Side-chain swaps in a minibinder against the cyclin-dependent kinases regulatory subunit

A histidine on a beta strand, set among tyrosines, aliphatic side chains and acidic loops, marks this site on the target, the cyclin-dependent kinases regulatory subunit from Euteleosteomorpha. All structures and binding effects described here are computed, and none is measured in a laboratory.

Target sequence: MSKKQIYYSDKYNDEEFEYRHVVLPKELSKLVPSSHLMSEDEWRGLGVQQTSSCALFLTEPHILLFRRPLSKD

Starting minibinder, 93 residues: QLNLNKYGVPFVRELDDGGMLLIIQVRGGVIHIVAEKDKDSDDYDVTVRPVDPSKKKKLKKRIKKAKKLAKPLVKAILKGDEKKAEKIVKKIQ

The two are predicted to dock like this:
């Protein structure tokens, strides 16, 4: 099988946060821990390229969801 | 592929198994719809969740409506029926 690429979404918002998510191919999604949210070093180790101003806040099996607060403060 | 960003759907992507991921901006937050294609049928298994789980109660009505409308929405997108897809998205929003 050909190797699948990591897909990066456009940015989108709600009232409080700007979000972006990353879709992992199945081979990489198997490496995502179920016991904790990955640290920055961990998801960079999977090959994810994301600015440090965004924080990973949730995983769905092969989808990593990142967010940062909107500039209200 | 339809570009639905101007209707508050900033993201539509086919998944590896022929399913679909949709992100829909609604009042009160953002929801995503994961449609997984059944290998043996033309139907989809649909999961609807808020992007931020802490907003689940705030989005309860939108989630319920999105669950009912997700299959028609996915089918409209696959047919390239932009007008129908837009109408369904507005019903969810």
């Amino acid at each position: 099988m050909s190797k699948k690429q990591i897909y990066y979404s456009d940015k989108y918002n709600d009232e409080e946060f700007e979000y972006r998510h990353v879709v992992l191919p199945k081979e990489l999604s198997k490496l995502v821990p179920s016991s904790h949210l990955m640290s920055e070093d961990e998801w960079r180790g999977l090959g994810v390229q994301q600015t440090s101003s965004c924080a990973l806040f949730l995983t769905e099996p092969h989808i990593l969801l990142f967010r940062r607060p909107l500039s209200k403060d | 592929q339809l570009n639905l960003n101007k209707y508050g759907v900033p993201f539509v992507r086919e998944l590896d198994d022929g399913g679909m991921l949709l992100i829909i901006q609604v009042r009160g937050g953002v929801i995503h719809i994961v449609a997984e294609k059944d290998k043996d049928s033309d139907d989809y298994d649909v999961t609807v969740r808020p992007v931020d789980p802490s907003k689940k109660k705030k989005l309860k009505k939108r989630i319920k409506k999105a669950k009912k409308l997700a299959k028609p929405l996915v089918k409209a997108i696959l047919k390239g029926d932009e007008k129908k897809a837009e109408k369904i998205v507005k019903k969810i929003q």

Swaps always refer to the binder. Each variant is built on and compared with the reference, the best design so far. The first reference is the starting design, which has no reliable predicted placement on the target.

1. R13W/V30W puts tryptophans on the binder's first and third strands, where neither old residue has assignable contacts. Computed binding goes up, and the variant becomes the reference. Trp13 lies against target Tyr7 and Val23, while Trp30 meets target Tyr12 and Asn13 and hydrogen bonds to the latter's backbone. The broad rings probably supply anchoring surface, though their contributions cannot be separated.

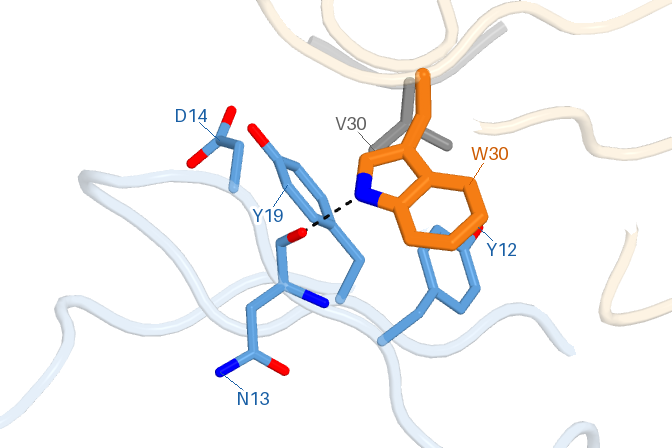
V30W beside target Tyr12, Asn13, Asp14 and Tyr19, with the old side chain gray, the new one orange and target residues blue. These views use one predicted model apiece and draw its polar contacts as dashes; the discussion ignores those that don't recur across predictions.

2. L15D/D16G/W30Y/K55Q changes Trp30 along with Leu15, which grazes target His62, Asp16, which contacts target Lys4 and Lys26, and Lys55, which pairs with target Asp14 and Glu16. Computed binding drops sharply, and the reference stands. No dependable complex emerges, perhaps because salt bridges vanish just as the ring on target Tyr12 shrinks.

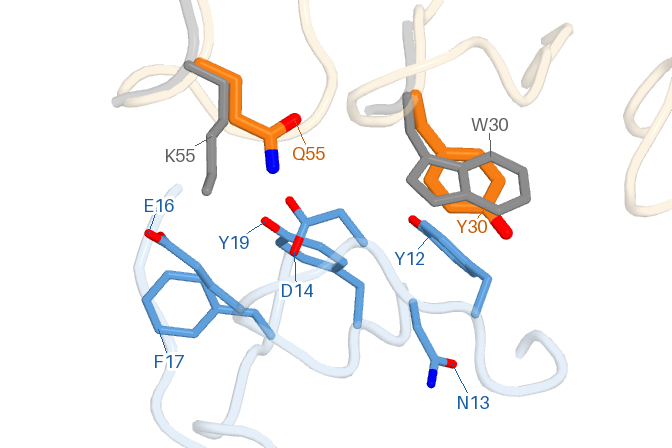
W30Y/K55Q laid onto the reference pose, near target Tyr12, Asn13, Asp14 and Glu16.

3. L15V/L21V/R49G/K58E shortens the leucines near target His62 and Ile63 and replaces Arg49 and Lys58, salt-bridge partners of target Glu60 and Glu15 respectively. The set is expected to hurt and is dropped. The valines rest against target His62 and Ile63, but Gly49 and Glu58 find no lasting partner. Losing positive charge beside acidic loops is a plausible cause.

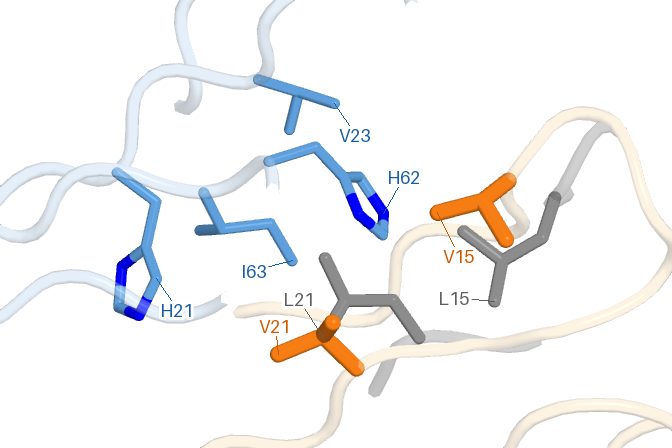
L21V/L15V with target His21, Val23, His62 and Ile63.

4. W13F/D16Y/V51G/K55N alters Trp13, on target Tyr7 and Val23, and Val51, on target Tyr19, as well as the salt-bridging Asp16 and Lys55. Computed binding goes down, leaving the reference unchanged. The binder's placement becomes uncertain. A smaller ring and a glycine offer less nonpolar surface, which may compound the loss of the charge pairs.

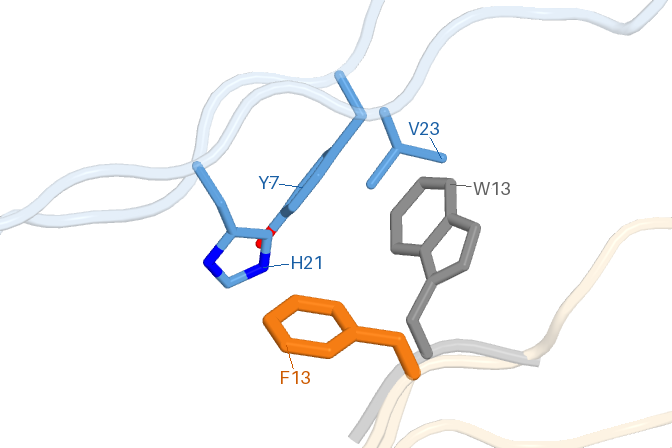
W13F laid onto the reference pose, near target Tyr7, His21 and Val23.

5. D16L/L21Q/D52Q/P53D replaces Asp16, paired with target Lys4, Leu21, on target Ile63, and two loop residues. Asp52 touches target Tyr19, Phe57 and Arg67, and Pro53 touches target Phe57 and Leu58. These swaps are expected to hurt badly and are discarded. The model finds no settled arrangement, possibly because nonpolar contacts turn polar while the salt bridge to target Arg67 is removed.

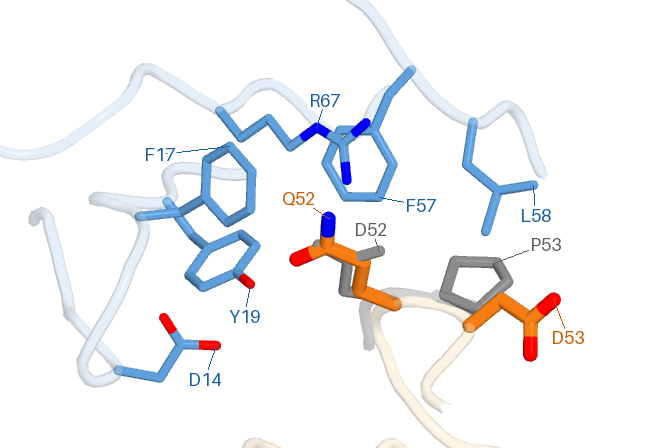
D52Q/P53D laid onto the reference pose, near target Tyr19, Phe57, Leu58 and Arg67.

6. F11Y/L21A/D52N/P53K changes Leu21, Asp52 and Pro53 again, together with Phe11, which sits against target Ser9, Asp10, Tyr12 and His21. Computed binding falls steeply, so the reference stays. No new contacts can be trusted. Alanine may be too short to reach target Ile63, and neutral asparagine cannot form a salt bridge with target Arg67.

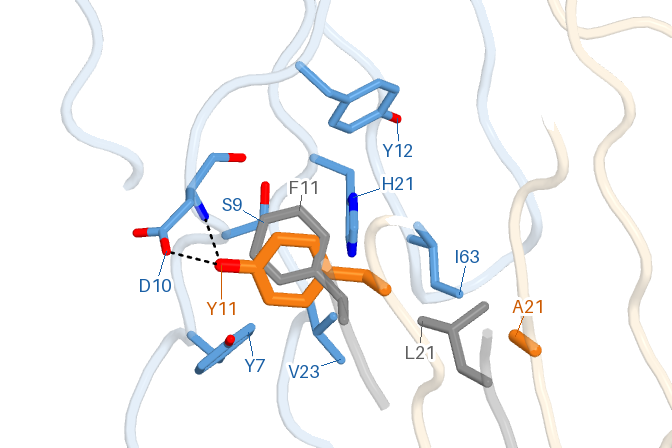
F11Y/L21A with target Ser9, Tyr12, His21 and Ile63.

7. F11D/D17E/L21E/I23M alters Phe11 and Ile23, both against target Tyr12 and His21, Leu21, on target Ile63, and Asp17, which has no regular partner. Computed binding is far lower, and nothing is kept. The variant lacks a convincing docking position. A likely reason is the cost of stripping water from two carboxylates where hydrophobic side chains meet the target's sheet.

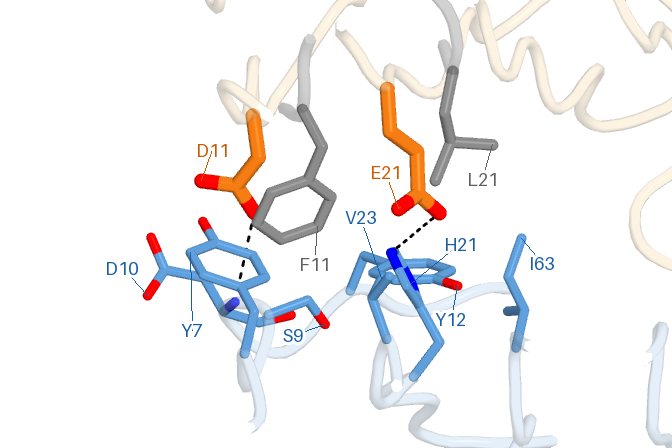
F11D/L21E with target Tyr12, His21, Val23 and Ile63.

8. I23F/R49Y/V51Y/K55S puts rings in place of Ile23, on target Tyr12 and His21, Arg49, on target Glu60, and Val51, on target Tyr19, and also replaces the salt-bridging Lys55. The combination is expected to hurt greatly and is set aside. The predicted complex is poorly defined. The rings may crowd the interface, and two positive charges go with the same change.

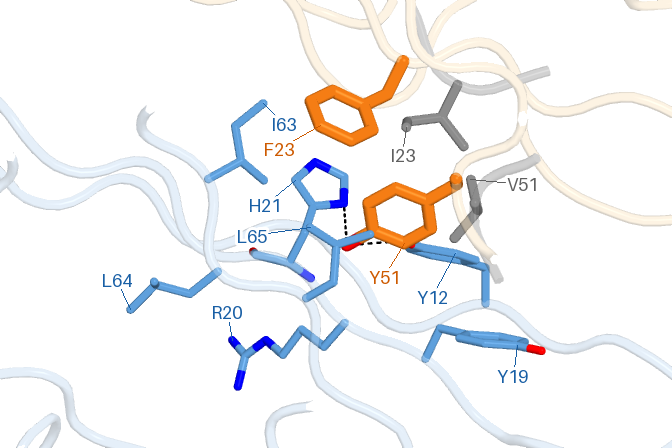
V51Y/I23F with target Tyr12, Tyr19, His21 and Leu65.

9. F11Y/D16W/V51L/K55N enlarges Phe11, Asp16 and Val51, whose partners include target His21, Lys4 and Tyr19 respectively, and neutralizes Lys55 beside target Asp14 and Glu16. Computed binding declines, and the reference holds. With no reliable placement, contacts cannot explain the result, although added bulk and lost salt bridges are both candidates.

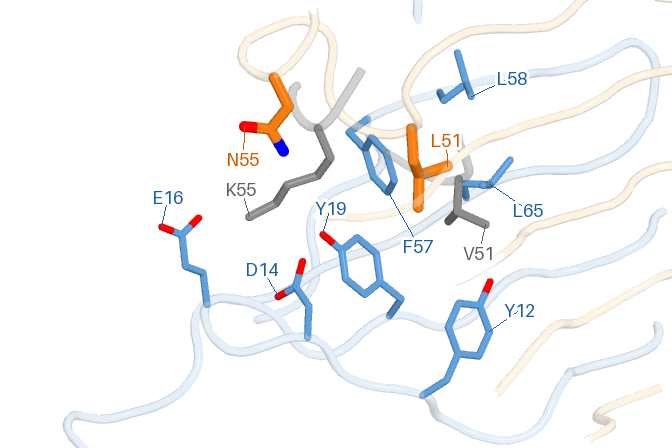
V51L/K55N with target Asp14, Glu16, Tyr19 and Phe57.

10. F11T/W30V/R49T/V51L exchanges Phe11 and Trp30, both on target Tyr12, and Arg49, on target Glu60, for short branched residues, and lengthens Val51 beside target Tyr19. Computed binding goes down a long way, and the swaps are dropped. The binder is not placed with any certainty, probably because threonine and valine cannot cover the surface that the rings do.

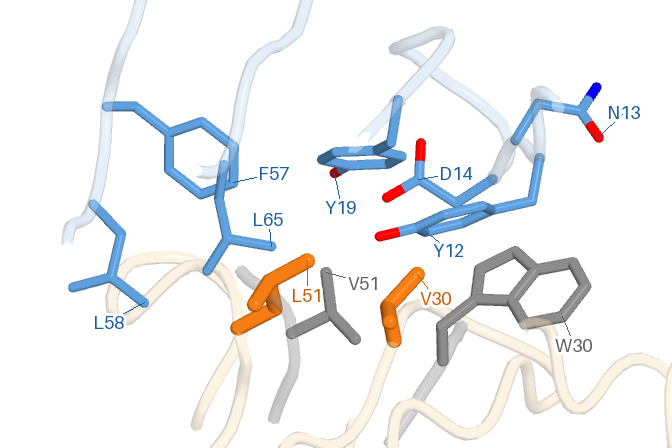
V51L/W30V with target Tyr12, Asn13, Tyr19 and Phe57.

11. E14P/L21F/I23T/Q25R changes Leu21, on target Ile63, and Ile23, on target Tyr12 and His21, plus Glu14 and Gln25, which lack consistent contacts. The set is expected to help, and all four swaps enter the reference. The binder shifts: Phe21 spans target His21, Glu60 and Ile63, Thr23 touches target Tyr12 and hydrogen bonds to target His21, and Arg25 pairs with target Asp14. Trp30 moves its hydrogen bond to target Asp14, Asp52 loses its bond to target Tyr19, and Pro14 has no partner. Wider packing and better polar matching on the second strand plausibly share the credit.

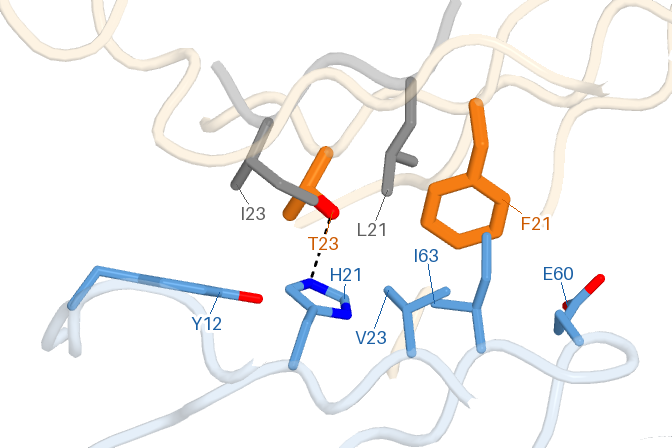
L21F/I23T with target Tyr12, His21, Glu60 and Ile63.

12. P10Y/F11T/V34Y replaces Pro10, on target Tyr12, Phe11, now on target Ser9, His21, Val23 and Ile63, and Val34, which brushes target Glu60. Computed binding drops heavily, and the reference is retained. No clear binding mode remains. Threonine probably leaves a gap at the center of the interface, though either tyrosine could also interfere.

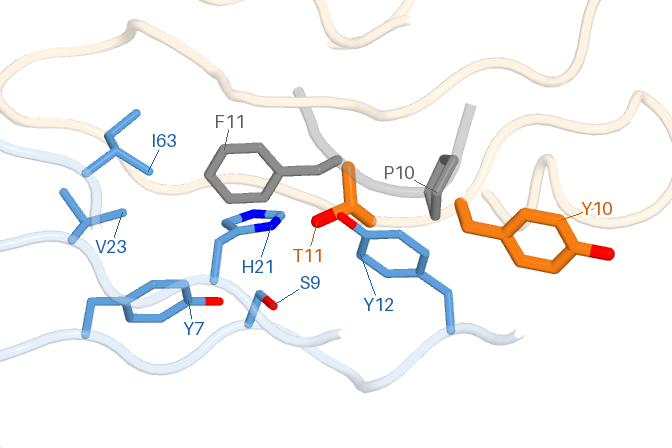
F11T/P10Y with target Ser9, Tyr12, His21 and Val23.

13. P10F/W13E/L15E/K55D changes Pro10, on target Tyr12, and Trp13, on target Tyr7, Val23 and Ile63, along with Leu15 and Lys55, which only skim target Ile63 and Glu16 respectively. The variant is expected to hurt severely and is discarded. Its position on the target is unresolved. A carboxylate likely suits the nonpolar patch under binder position 13 poorly, and Asp55 may repel target Glu16.

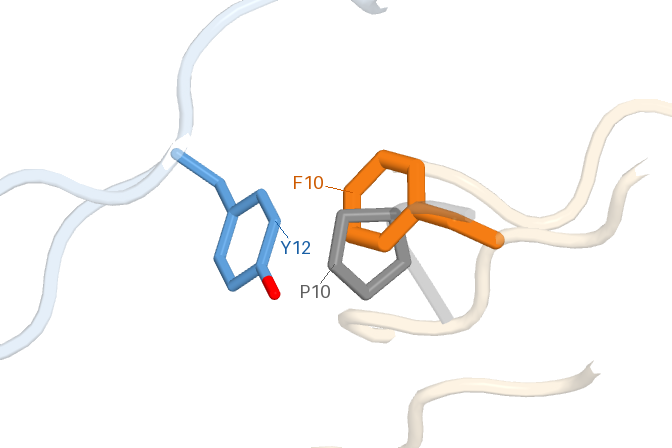
P10F laid onto the reference pose, beside target Tyr12.

14. R25T/V51T puts threonines in place of Arg25, paired with target Asp14, and Val51, now against target Phe57. Computed binding goes down, so neither swap is kept. Thr25 has no stable contact, and Thr51 meets target Tyr19. Trp30 leaves target Asp14 and Tyr19 and returns to target Asn13. The weaker hold on target Asp14 may outweigh a salt bridge gained between binder Asp52 and target Arg67.

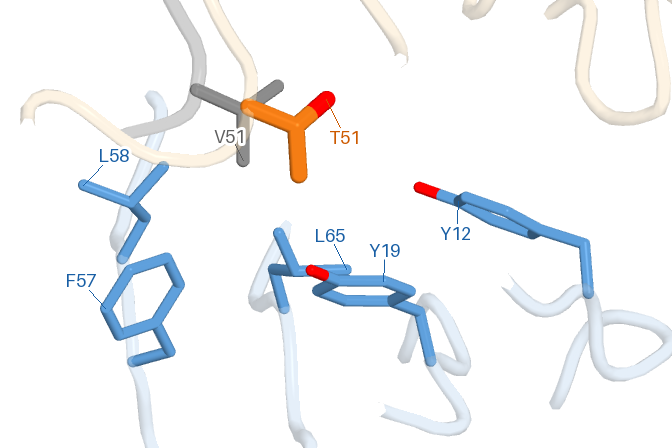
V51T with target Tyr19, Phe57, Leu58 and Leu65.

15. P10F/L15A/K55V replaces Pro10, on target Tyr12, and the lightly engaged Leu15 and Lys55. Computed binding falls markedly, and the reference stands. Phe10 only grazes target Asp10, and Ala15 and Val55 make no lasting contact. Phe11 loses target Val23 and Ile63, and Trp30 loses its hydrogen bond to target Asp14. Proline's rigid backbone may help position the neighboring Phe11, although P10F is never tested alone.

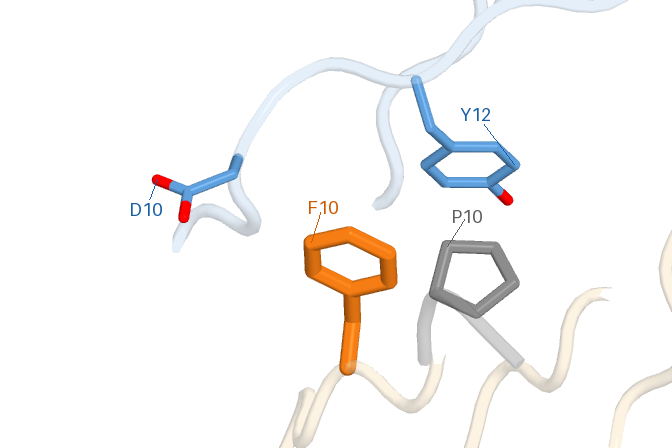
P10F with target Asp10 and Tyr12.

16. F21H/V51E/P53L alters Phe21, across target His21, Glu60 and Ile63, Val51, on target Phe57, and Pro53, which has no regular partner in this reference. The swaps are expected to hurt substantially and are dropped. The binder's new histidine keeps only target Ile63. Glu51 touches target Tyr19 and Phe57 and hydrogen bonds to the tyrosine, Leu53 stays unengaged, and Asp52 loses target Phe57. Reduced central packing and a charge among rings probably cost more than the new bond returns.

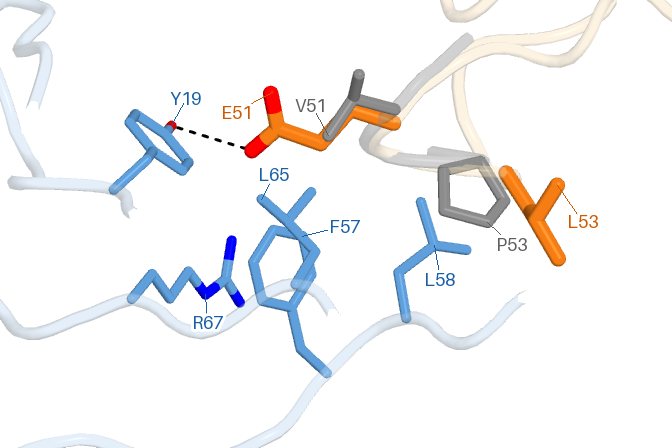
V51E/P53L with target Tyr19, Phe57, Leu65 and Arg67.

17. E36K/V51A/K67I trims Val51, on target Phe57, and changes Glu36 on the third strand and Lys67 in the helix, neither in sustained contact with the target. Computed binding goes up, and all three swaps are kept. Lys36 forms a salt bridge with target Glu60 as Arg49 loses its own. Ala51 lightly touches target Phe57 and Leu65, and Ile67 has no partner. Binder Phe21 and His32 gain contact with target Thr59, and Arg25 pairs with target Glu15. Charge reversal near target Glu60 is a plausible cause, but no variant isolates it.

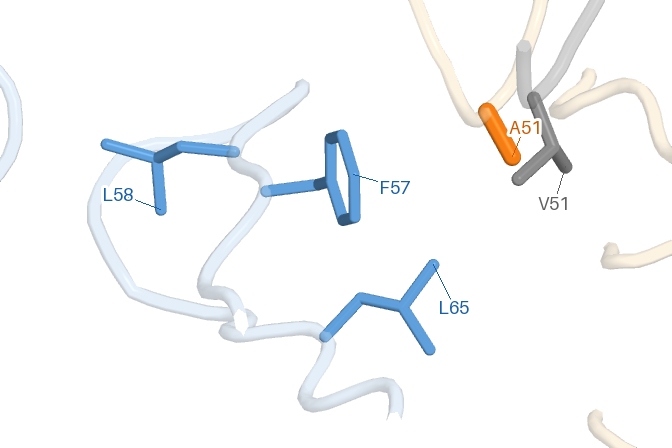
V51A with target Phe57, Leu58 and Leu65.

Variant 17 is the best design overall, with a confidently modelled interface and computed binding far above that of the start. It carries R13W/E14P/L21F/I23T/Q25R/V30W/E36K/V51A/K67I.

Final sequence: QLNLNKYGVPFVWPLDDGGMFLTIRVRGGWIHIVAKKDKDSDDYDVTVRPADPSKKKKLKKRIKKAIKLAKPLVKAILKGDEKKAEKIVKKIQ

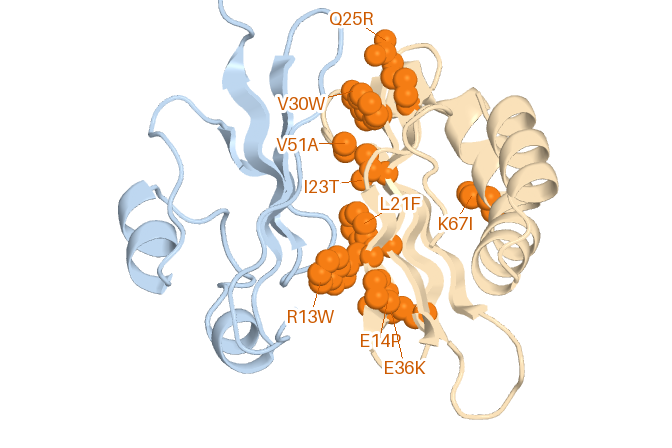
The whole final complex, with the target pale blue, the binder pale orange and side chains that differ from the start as orange spheres.

For this target, the predictions favor an aromatic core presented on the binder's strands. Phe11 and Phe21 share target His21 and Ile63, Trp13 covers target Tyr7 and Val23, and Trp30 lies against target Tyr12 and Tyr19 while hydrogen bonding to target Asp14. Among these rings, the small polar Thr23 gives target His21 a hydrogen-bond partner, and Pro10 rests on target Tyr12.

Around the core, the predictions favor complementary charges: Arg25 toward target Glu15, Lys36 toward target Glu60, and Asp52 toward target Arg67. Binder His32 and Arg49 meet target Thr59, Val34 meets target Glu60, and Pro53 meets target Phe57, with a small nonpolar residue at binder position 51. The predictions disfavor variants that shrink the core rings or put acids in their place, replace Pro10 with an aromatic residue, add bulk or charge at position 51, or remove positive charges facing the acidic loops. Because every variant combines swaps, these preferences are firmer as a pattern than at any single position.